# Substitutions in a minibinder against a barstar-domain protein

A methionine in a loop near the C-terminus offers a long, flexible, nonpolar side chain at this site on a barstar (barnase inhibitor) domain-containing protein from Vibrionaceae. The binder directed against it was a 65-residue helical minibinder. All structures and binding effects described here were computed, and none was measured.

Target sequence: MKNTTLQSIVPNLDKCPVGSYERLINGYWELGMMRFHTFTNECGEDLQNTYNRINNGLGVQTIYIDLLSLADEDYRNKSQIMDIIRGDKSTWIWFINCEALLNGSLASWLRSILTTYNADHIRVTFVLDNQEQLSSIFHRYSAPLYQSTMALGLQKS

Starting binder sequence: DEKLKKIYKKIMKKLVKIFIKEYAEKKAKNKIDSLKEMFEMVEKLLKIKKELRKILEKLIEKLEK

Predicted starting complex, target first:
């Protein structure tokens, strides 16, 4: 059975103006840039909706995963993320309530599944509340997700 | 040719990793507007990818003769 998912999207970058969110998001998909972070005070609902509209226009579903809720579940054995990774539908995931990743077990597990499967059909963005979360989860040498993300591209107005 | 396409994809993955690492080092030292740097990194990588694709297409044409 032939899979018609958008995993193999070849974005039409020539039609996307340089500096536009359309071009940036298509670039993320084209270049295999997979994991991002941003902050609630920089990436509010309007900008997230812009990202969602552009992704949806590419045939990419957009979803939100609450990491506090995930931490309370049997996430190693049952998780929405694993269903998405094992599936073939192109998906952009917003992770919210990222203070849950101060739990080293959850964070290490999440890093493992996002890197082990090499899931080219998934892009993730961690929405952080403050710089201390960024430091503790992603930037300190001992951080559970050390150096695993880059800042999400956005224009400040 | 599937072998050439695999080599091309592997080269692009390595280039993206290198640019991301350089970006993270610049941001950690920090002296640069990270938003502008992200747009510029993406544009550089897209340009490199386009040039590598042109080279791949020329090689495939020569092999198919």
């Amino acid at each position: 059975m032939k899979n018609t998912t958008l995993q193999s999207i070849v974005p039409n970058l020539d039609k996307c103006p340089v500096g536009s969110y359309e071009r940036l998001i298509n670039g993320y998909w084209e270049l295999g840039m997979m994991r991002f972070h941003t902050f609630t005070n920089e990436c509010g609902e309007d900008l997230q909706n812009t990202y969602n509209r552009i992704n949806n226009g590419l045939g990419v579903q957009t979803i939100y995963i609450d990491l506090l809720s995930l931490a309370d579940e049997d996430y190693r054995n049952k998780s929405q993320i694993m269903d998405i990774i094992r599936g073939d539908k192109s998906t952009w995931i917003w992770f919210i309530n990222c203070e849950a990743l101060l739990n080293g077990s959850l964070a290490s597990w999440l890093r493992s599944i996002l890197t082990t499967y090499n899931a080219d059909h998934i892009r993730v963005t961690f929405v952080l509340d403050n710089q201390e979360q960024l430091s503790s989860i992603f930037h300190r040498y001992s951080a559970p997700l050390y150096q695993s993300t880059m800042a999400l591209g956005l224009q400040k107005s | 040719d599937e072998k050439l396409k695999k080599i091309y994809k592997k080269i692009m993955k390595k280039l993206v990793k290198i640019f991301i690492k350089e970006y993270a080092e610049k941001k950690a030292k920090n002296k640069i507007d990270s938003l502008k740097e992200m747009f510029e990194m993406v544009e550089k990588l897209l340009k490199i990818k386009k040039e590598l694709r042109k080279i791949l297409e020329k090689l495939i044409e020569k092999l198919e003769k």

That methionine, target M150, initially lay against I20 of the binder's first helix and M38 of its second. Binder V16, V42, L45 and L46 covered a hydrophobic patch that included target L24, L31 and M33, while binder L35 and F39 rested on target loops. Salt bridges joined binder E43 to target R23 and binder K49 to target E30.

Each step made two substitutions in the parent, meaning the best design up to that point, so each outcome belongs to the pair.

## Step 1: M41->W and E43->Y

M41->W with E43->Y greatly reduced predicted target engagement, and the parent was kept. In the binder's second helix, M41 had only grazed target M33 and M150, while E43 had leaned on target V18 and R23 and paired with the arginine's charge. The variant could not be placed reliably. Added bulk and the loss of the carboxylate are both plausible causes.

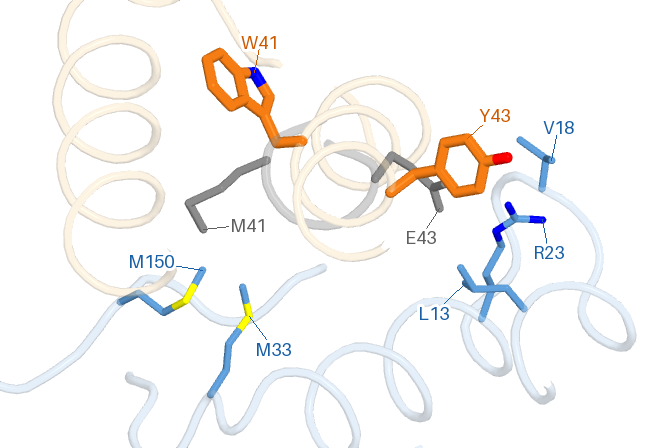
E43->Y and M41->W near target V18, R23, M33 and M150, with old side chains in gray, new ones in orange and target residues in blue. In every panel, a dashed line is a polar contact in that particular model; only those that persist from model to model count as bonds in the text.

## Step 2: K27->V and V42->I

The predicted interface with K27->V and V42->I was better than the parent's, and both were carried forward. Binder I42 kept valine's contacts with target L24 and M33 and added Y28 and L31, suggesting that one more carbon filled the hydrophobic patch more completely. In the first helix, binder K27 had brushed target A151, and V27 made no lasting contact. Binder M38 also reached target L24 and Y28, and binder Y23 gained a hydrogen bond to the target A151 backbone.

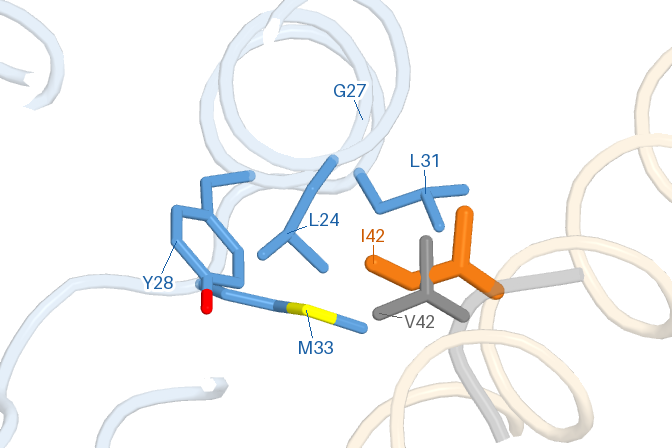
V42->I among target L24, G27, Y28, L31 and M33.

## Step 3: Y23->E and S34->I

The predicted affinity with Y23->E and S34->I trailed the parent's, so neither was kept. Binder Y23 had lain against target M150 and A151 and hydrogen-bonded to the latter's backbone. Glutamate, lacking the ring and its hydroxyl, held no steady contact. Binder position 34 only skimmed the target before and after. The pose also shifted: binder F39 gained contacts, while binder L35 left target G153 and Q155.

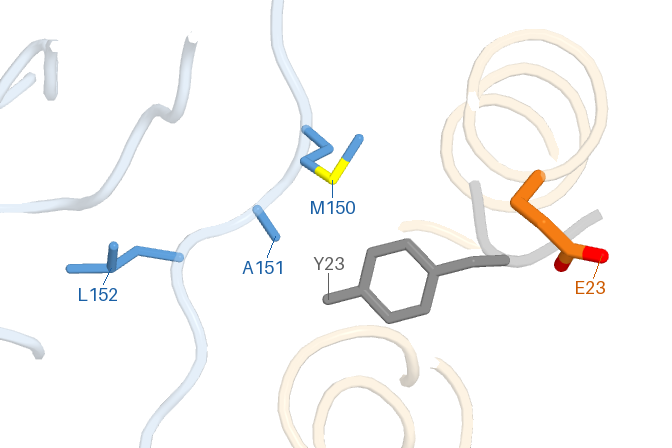
Y23->E beside target M150, A151 and L152.

## Step 4: V16->F and E43->W

As for V16->F and E43->W, the binder was predicted to bind far worse, and the parent stayed. Binder V16 had touched target L31, and binder E43 had met target V18 and formed the R23 salt bridge. No dependable pose emerged. Tryptophan cannot replace that charge pairing, and phenylalanine may have crowded the space valine occupied.

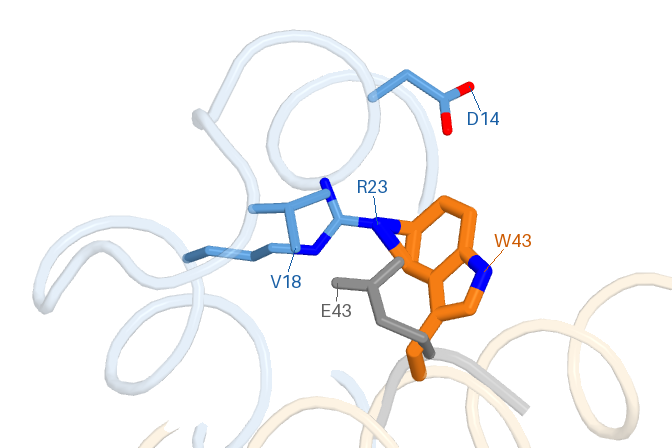
E43->W near target D14, V18 and R23.

## Step 5: F39->Q and E43->D

The binder bearing F39->Q and E43->D underperformed the parent in the predictions and was dropped. Binder F39 had covered target G19, S20 and L24. Glutamine hydrogen-bonded to the backbones of the first two but lost the leucine. Binder D43 kept the salt bridge to target R23 but no longer reached V18. New hydrogen bonds must pay for removing water from polar groups, and these perhaps failed to offset the lost nonpolar contact.

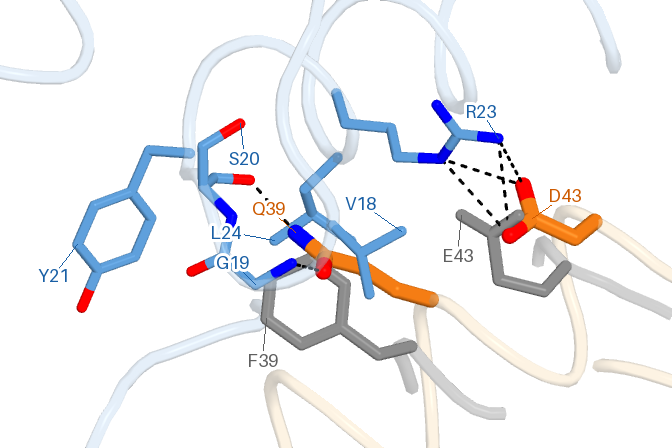
F39->Q and E43->D beside target V18, G19, S20, R23 and L24.

## Step 6: L35->M and E43->W

Swapping in L35->M and E43->W gave a far weaker predicted binder, leaving the parent in place. Binder L35 had nestled against target G153, L154 and Q155, with a main-chain hydrogen bond to L154. The variant had no trustworthy pose. Every pair so far with an aromatic at binder position 43 had ended this way, which cast suspicion on replacing target R23's acidic partner with a large ring.

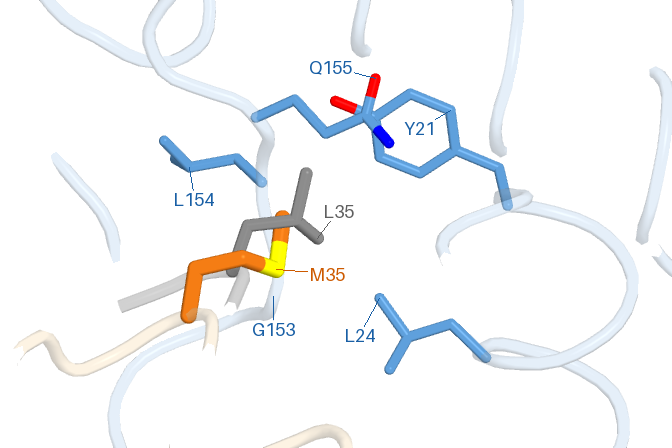
L35->M near target Y21, L24, G153, L154 and Q155.

## Step 7: K17->E and A24->E

K17->E with A24->E improved predicted engagement, and this variant became the parent. Both positions lay in the binder's first helix. A24 had made no steady contact, whereas the longer E24 reached target M150 and hydrogen-bonded to the A151 backbone. Binder position 17 held no steady contact with either charge. The contacts point toward E24, although the charge reversal may also have contributed.

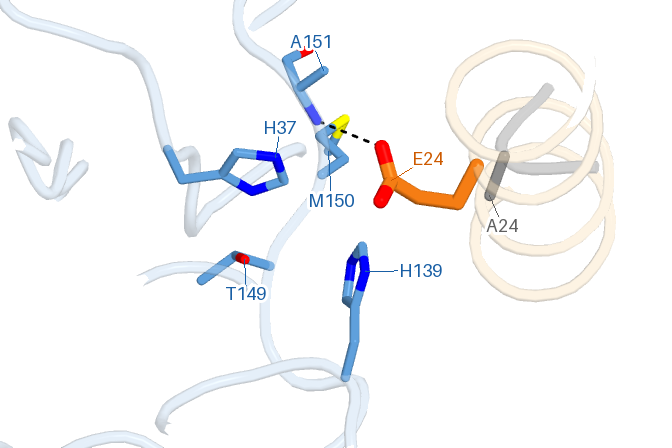
A24->E near target H37, H139, M150 and A151.

## Step 8: M38->A and I42->F

The modelled interface with M38->A and I42->F was worse than the parent's, and the pair was discarded. Binder M38 had spanned target L24, Y28, M150 and G153, all of which alanine gave up. Binder F42 retained isoleucine's partners and added target G27. A larger residue one helical turn away apparently could not make up for the missing methionine.

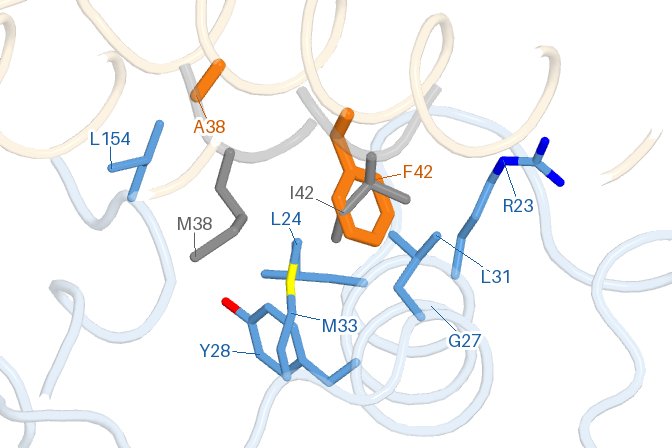
I42->F and M38->A facing target L24, G27, Y28, L31 and M33.

## Step 9: I42->V and L45->V

The computed affinity with I42->V and L45->V fell short of the parent's, so the parent remained. Returning binder position 42 to valine removed its contacts with target Y28 and L31, while binder V45 still touched target L31 as leucine had. This agreed with step 2 in suggesting that isoleucine fitted better, though neither step changed it alone.

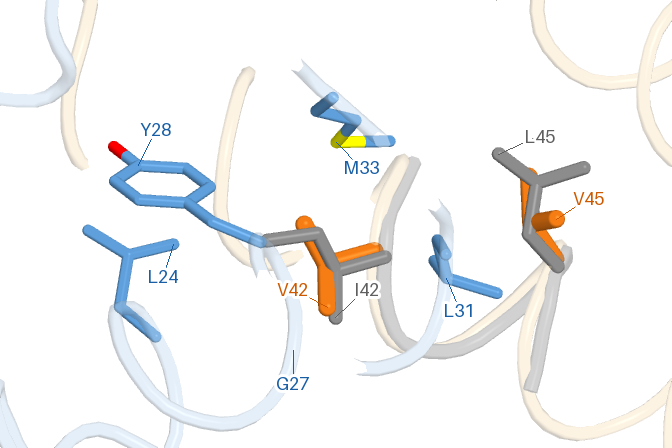
I42->V and L45->V beside target L24, Y28, L31 and M33.

## Step 10: I20->S and A28->F

With I20->S and A28->F, the binder was expected to bind better, and both substitutions entered the parent. In the first helix, binder A28 had lacked a steady partner, but F28 reached target L134 and H139, surfaces that suit an aromatic ring. Binder S20 still touched target M150, as isoleucine had.

Binder E24 also gained hydrogen bonds to target H37 and H139, and binder K21 met target Q147, while a few second-helix contacts lapsed. The ring, the smaller serine or both may have helped the first helix settle against the target.

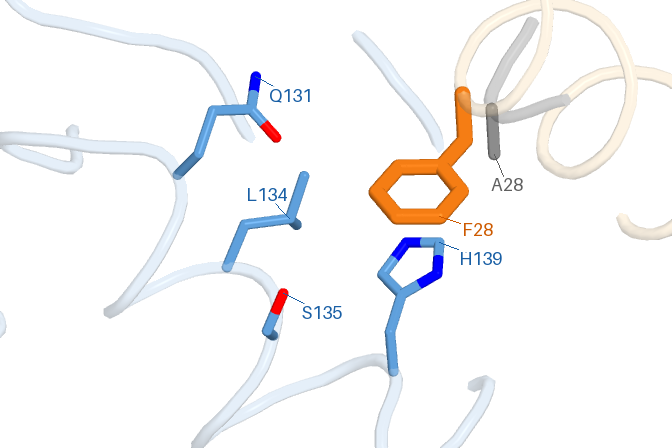
A28->F near target Q131, L134, S135 and H139.

## Step 11: L35->M and M41->F

The binder carrying L35->M and M41->F did worse than the parent in the predictions and was set aside. Binder M35 preserved leucine's contacts with target Y21, L24, L154 and Q155, including the main-chain hydrogen bond. Binder F41 touched target M33 just as methionine had. The contacts did not explain the decline.

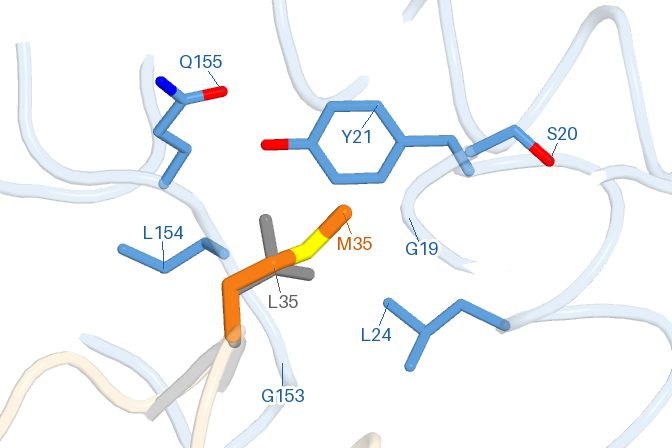
L35->M among target Y21, L24, L154 and Q155.

## Step 12: Y23->H and D33->R

Introducing Y23->H and D33->R produced a much weaker predicted binder, which was not kept. Binder H23 merely grazed target M150, losing tyrosine's packing and its hydrogen bond to target A151. In the binder's loop, D33 had hardly touched the target, whereas R33 met the target's F39 and K156 and formed a salt bridge with its E42. However, binder S34 and L35 lost their hydrogen bonds to the target backbone at L152 and L154. The new charge pair seemingly did not compensate for a looser hold on that stretch.

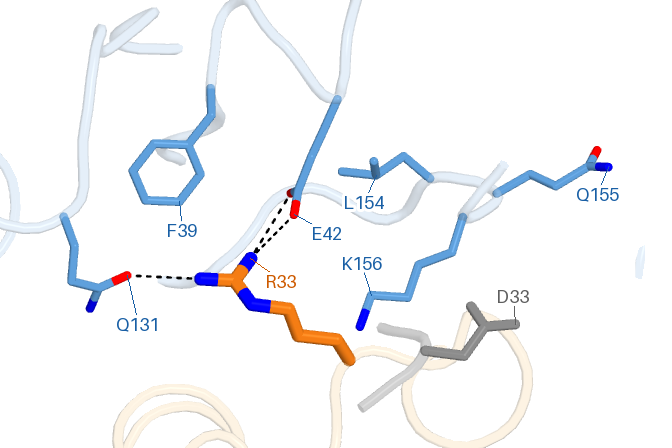
D33->R near target F39, E42, L154 and K156.

## Step 13: K31->M and L45->K

K31->M with L45->K sharply reduced predicted engagement, and the parent was retained. Binder K31, in the loop, had no steady target contact, while binder L45 had rested on target L31. The variant yielded no reliable complex. Placing a charged lysine against a hydrophobic patch is the likelier explanation, but an effect on the loop could not be excluded.

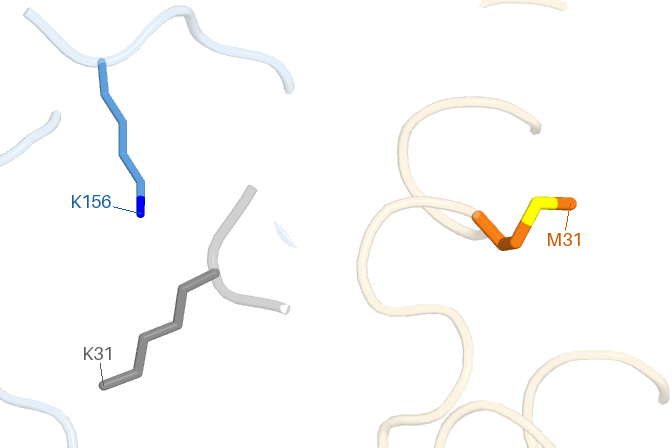
K31->M near target K156, with the variant laid onto the parent's pose.

## Step 14: E24->Y and K49->V

The predicted interface with E24->Y and K49->V was far worse than the parent's, and neither was adopted. Binder E24 had hydrogen-bonded to target H37, H139 and the A151 backbone. Binder K49 had held target E30 through a salt bridge and a bond to its backbone. The variant's placement was uncertain, plausibly because valine can make neither of lysine's bonds and tyrosine is a bulky, poor mimic of a carboxylate.

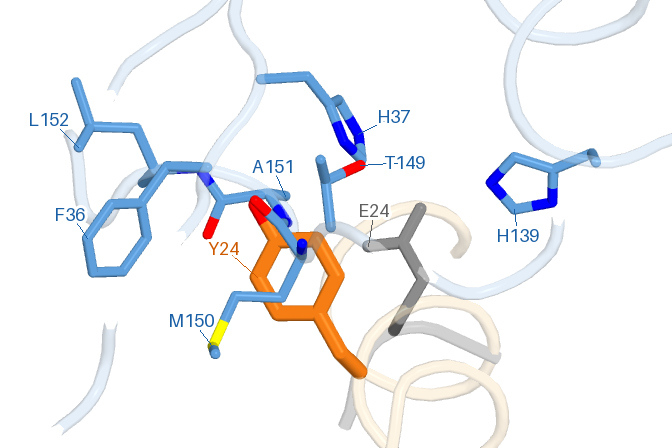
E24->Y overlaid on the parent's pose near target H37, H139, M150 and A151.

## Step 15: K31->Y and M38->Y

The expected affinity with K31->Y and M38->Y lagged far behind the parent's, so the parent stood. Binder K31 had no regular partner, but binder M38 had been surrounded by target L24, Y28, M33, F36, M150 and G153. No convincing pose was found. Together with step 8, this suggested a pocket that flexible methionine filled well, with alanine too small and tyrosine too bulky or polar.

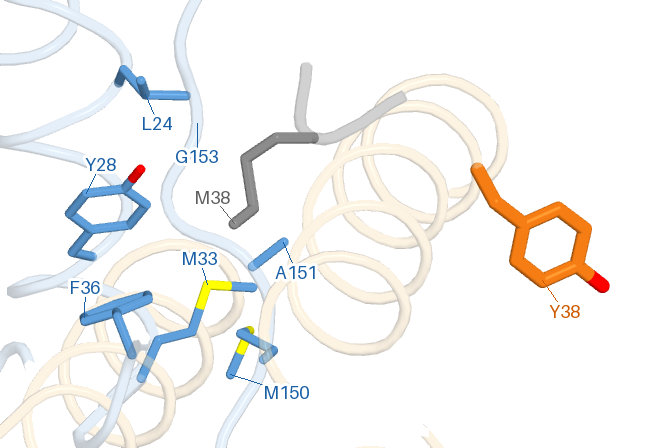
M38->Y overlaid on the parent's pose among target L24, Y28, M33, F36 and M150.

## Step 16: I18->K and M41->F

As for I18->K and M41->F, the binder ended up with worse predicted binding, and the parent was unchanged. Binder position 18 had no steady target contact in either form, and binder F41 kept methionine's contact with target M33. Elsewhere, binder K21 lost target Q147 and binder L46 gained target E30. These small changes offered no clear cause, although both pairs containing M41->F had fared worse.

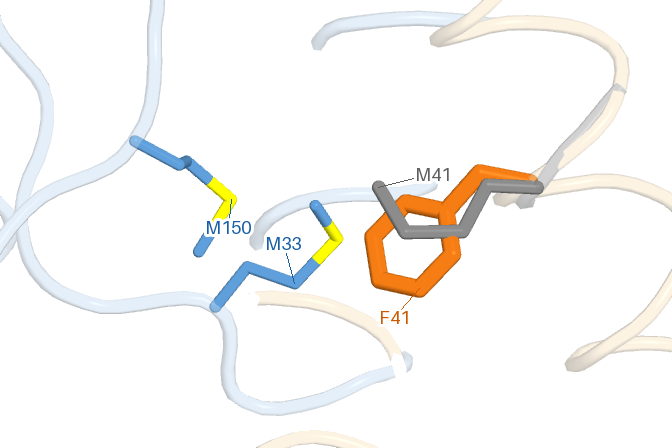
M41->F beside target M33 and M150.

## Step 17: S20->F and F28->L

The binder bearing S20->F and F28->L greatly underperformed the parent in the predictions and was not carried forward. Binder F20 still touched target M150, but binder L28 lost the ring's contacts with target L134 and H139. Binder V16, K21 and Y23 also lost packing. Extra bulk at position 20 and shorter reach at 28 may together have unseated the first helix.

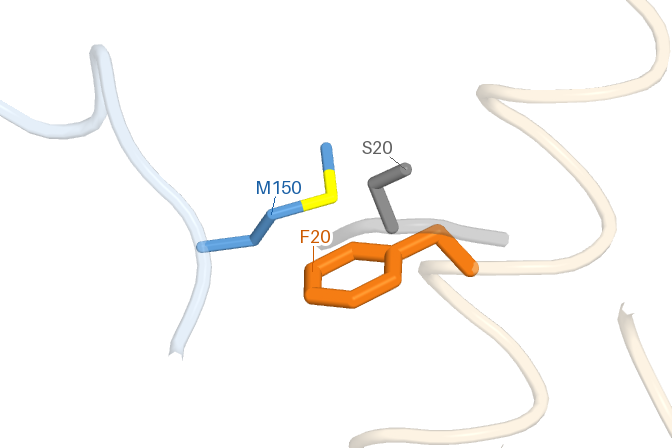
S20->F beside target M150.

## The resulting design

The best design overall came from step 10 and carried K17->E, I20->S, A24->E, K27->V, A28->F and V42->I. It was predicted to bind far better than the starting design, with a confidently modelled interface.

Final binder sequence: DEKLKKIYKKIMKKLVEIFSKEYEEKVFKNKIDSLKEMFEMIEKLLKIKKELRKILEKLIEKLEK

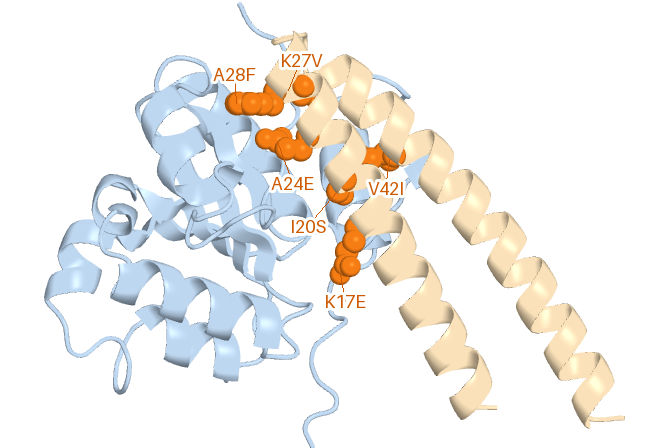
The whole final complex, with the target in pale blue, the binder in pale orange and side chains that differ from the start as orange spheres.

## What this target wants from a binder

The predictions favored a closely fitted hydrophobic face on the binder's second helix: leucine at 35, flexible methionine at 38 and 41, phenylalanine at 39, isoleucine at 42, and leucines at 45 and 46. Together these covered target L24, Y28, L31, M33 and the neighboring loops. Beside that face, binder E43 and K49 supplied opposite charges for target R23 and E30.

On the binder's first helix, the predictions favored a small residue at 20 and tyrosine at 23 against target M150, glutamate at 24 for target H37 and H139, and phenylalanine at 28 for target L134 and H139. They also favored preserving the hydrogen bonds from binder Y23, E24, S34 and L35 to the target backbone between A151 and L154.

Since substitutions came in pairs, the warnings about single positions are inferences. The predictions disfavored aromatic rings at binder positions 16, 20, 24, 38, 41 and especially 43, polar or charged replacements at 39 and 45, and shorter side chains at 23, 28, 38, 42 and 49. Designs that gained a hydrogen bond or salt bridge while giving up established packing at 23 or 39 were predicted to bind worse.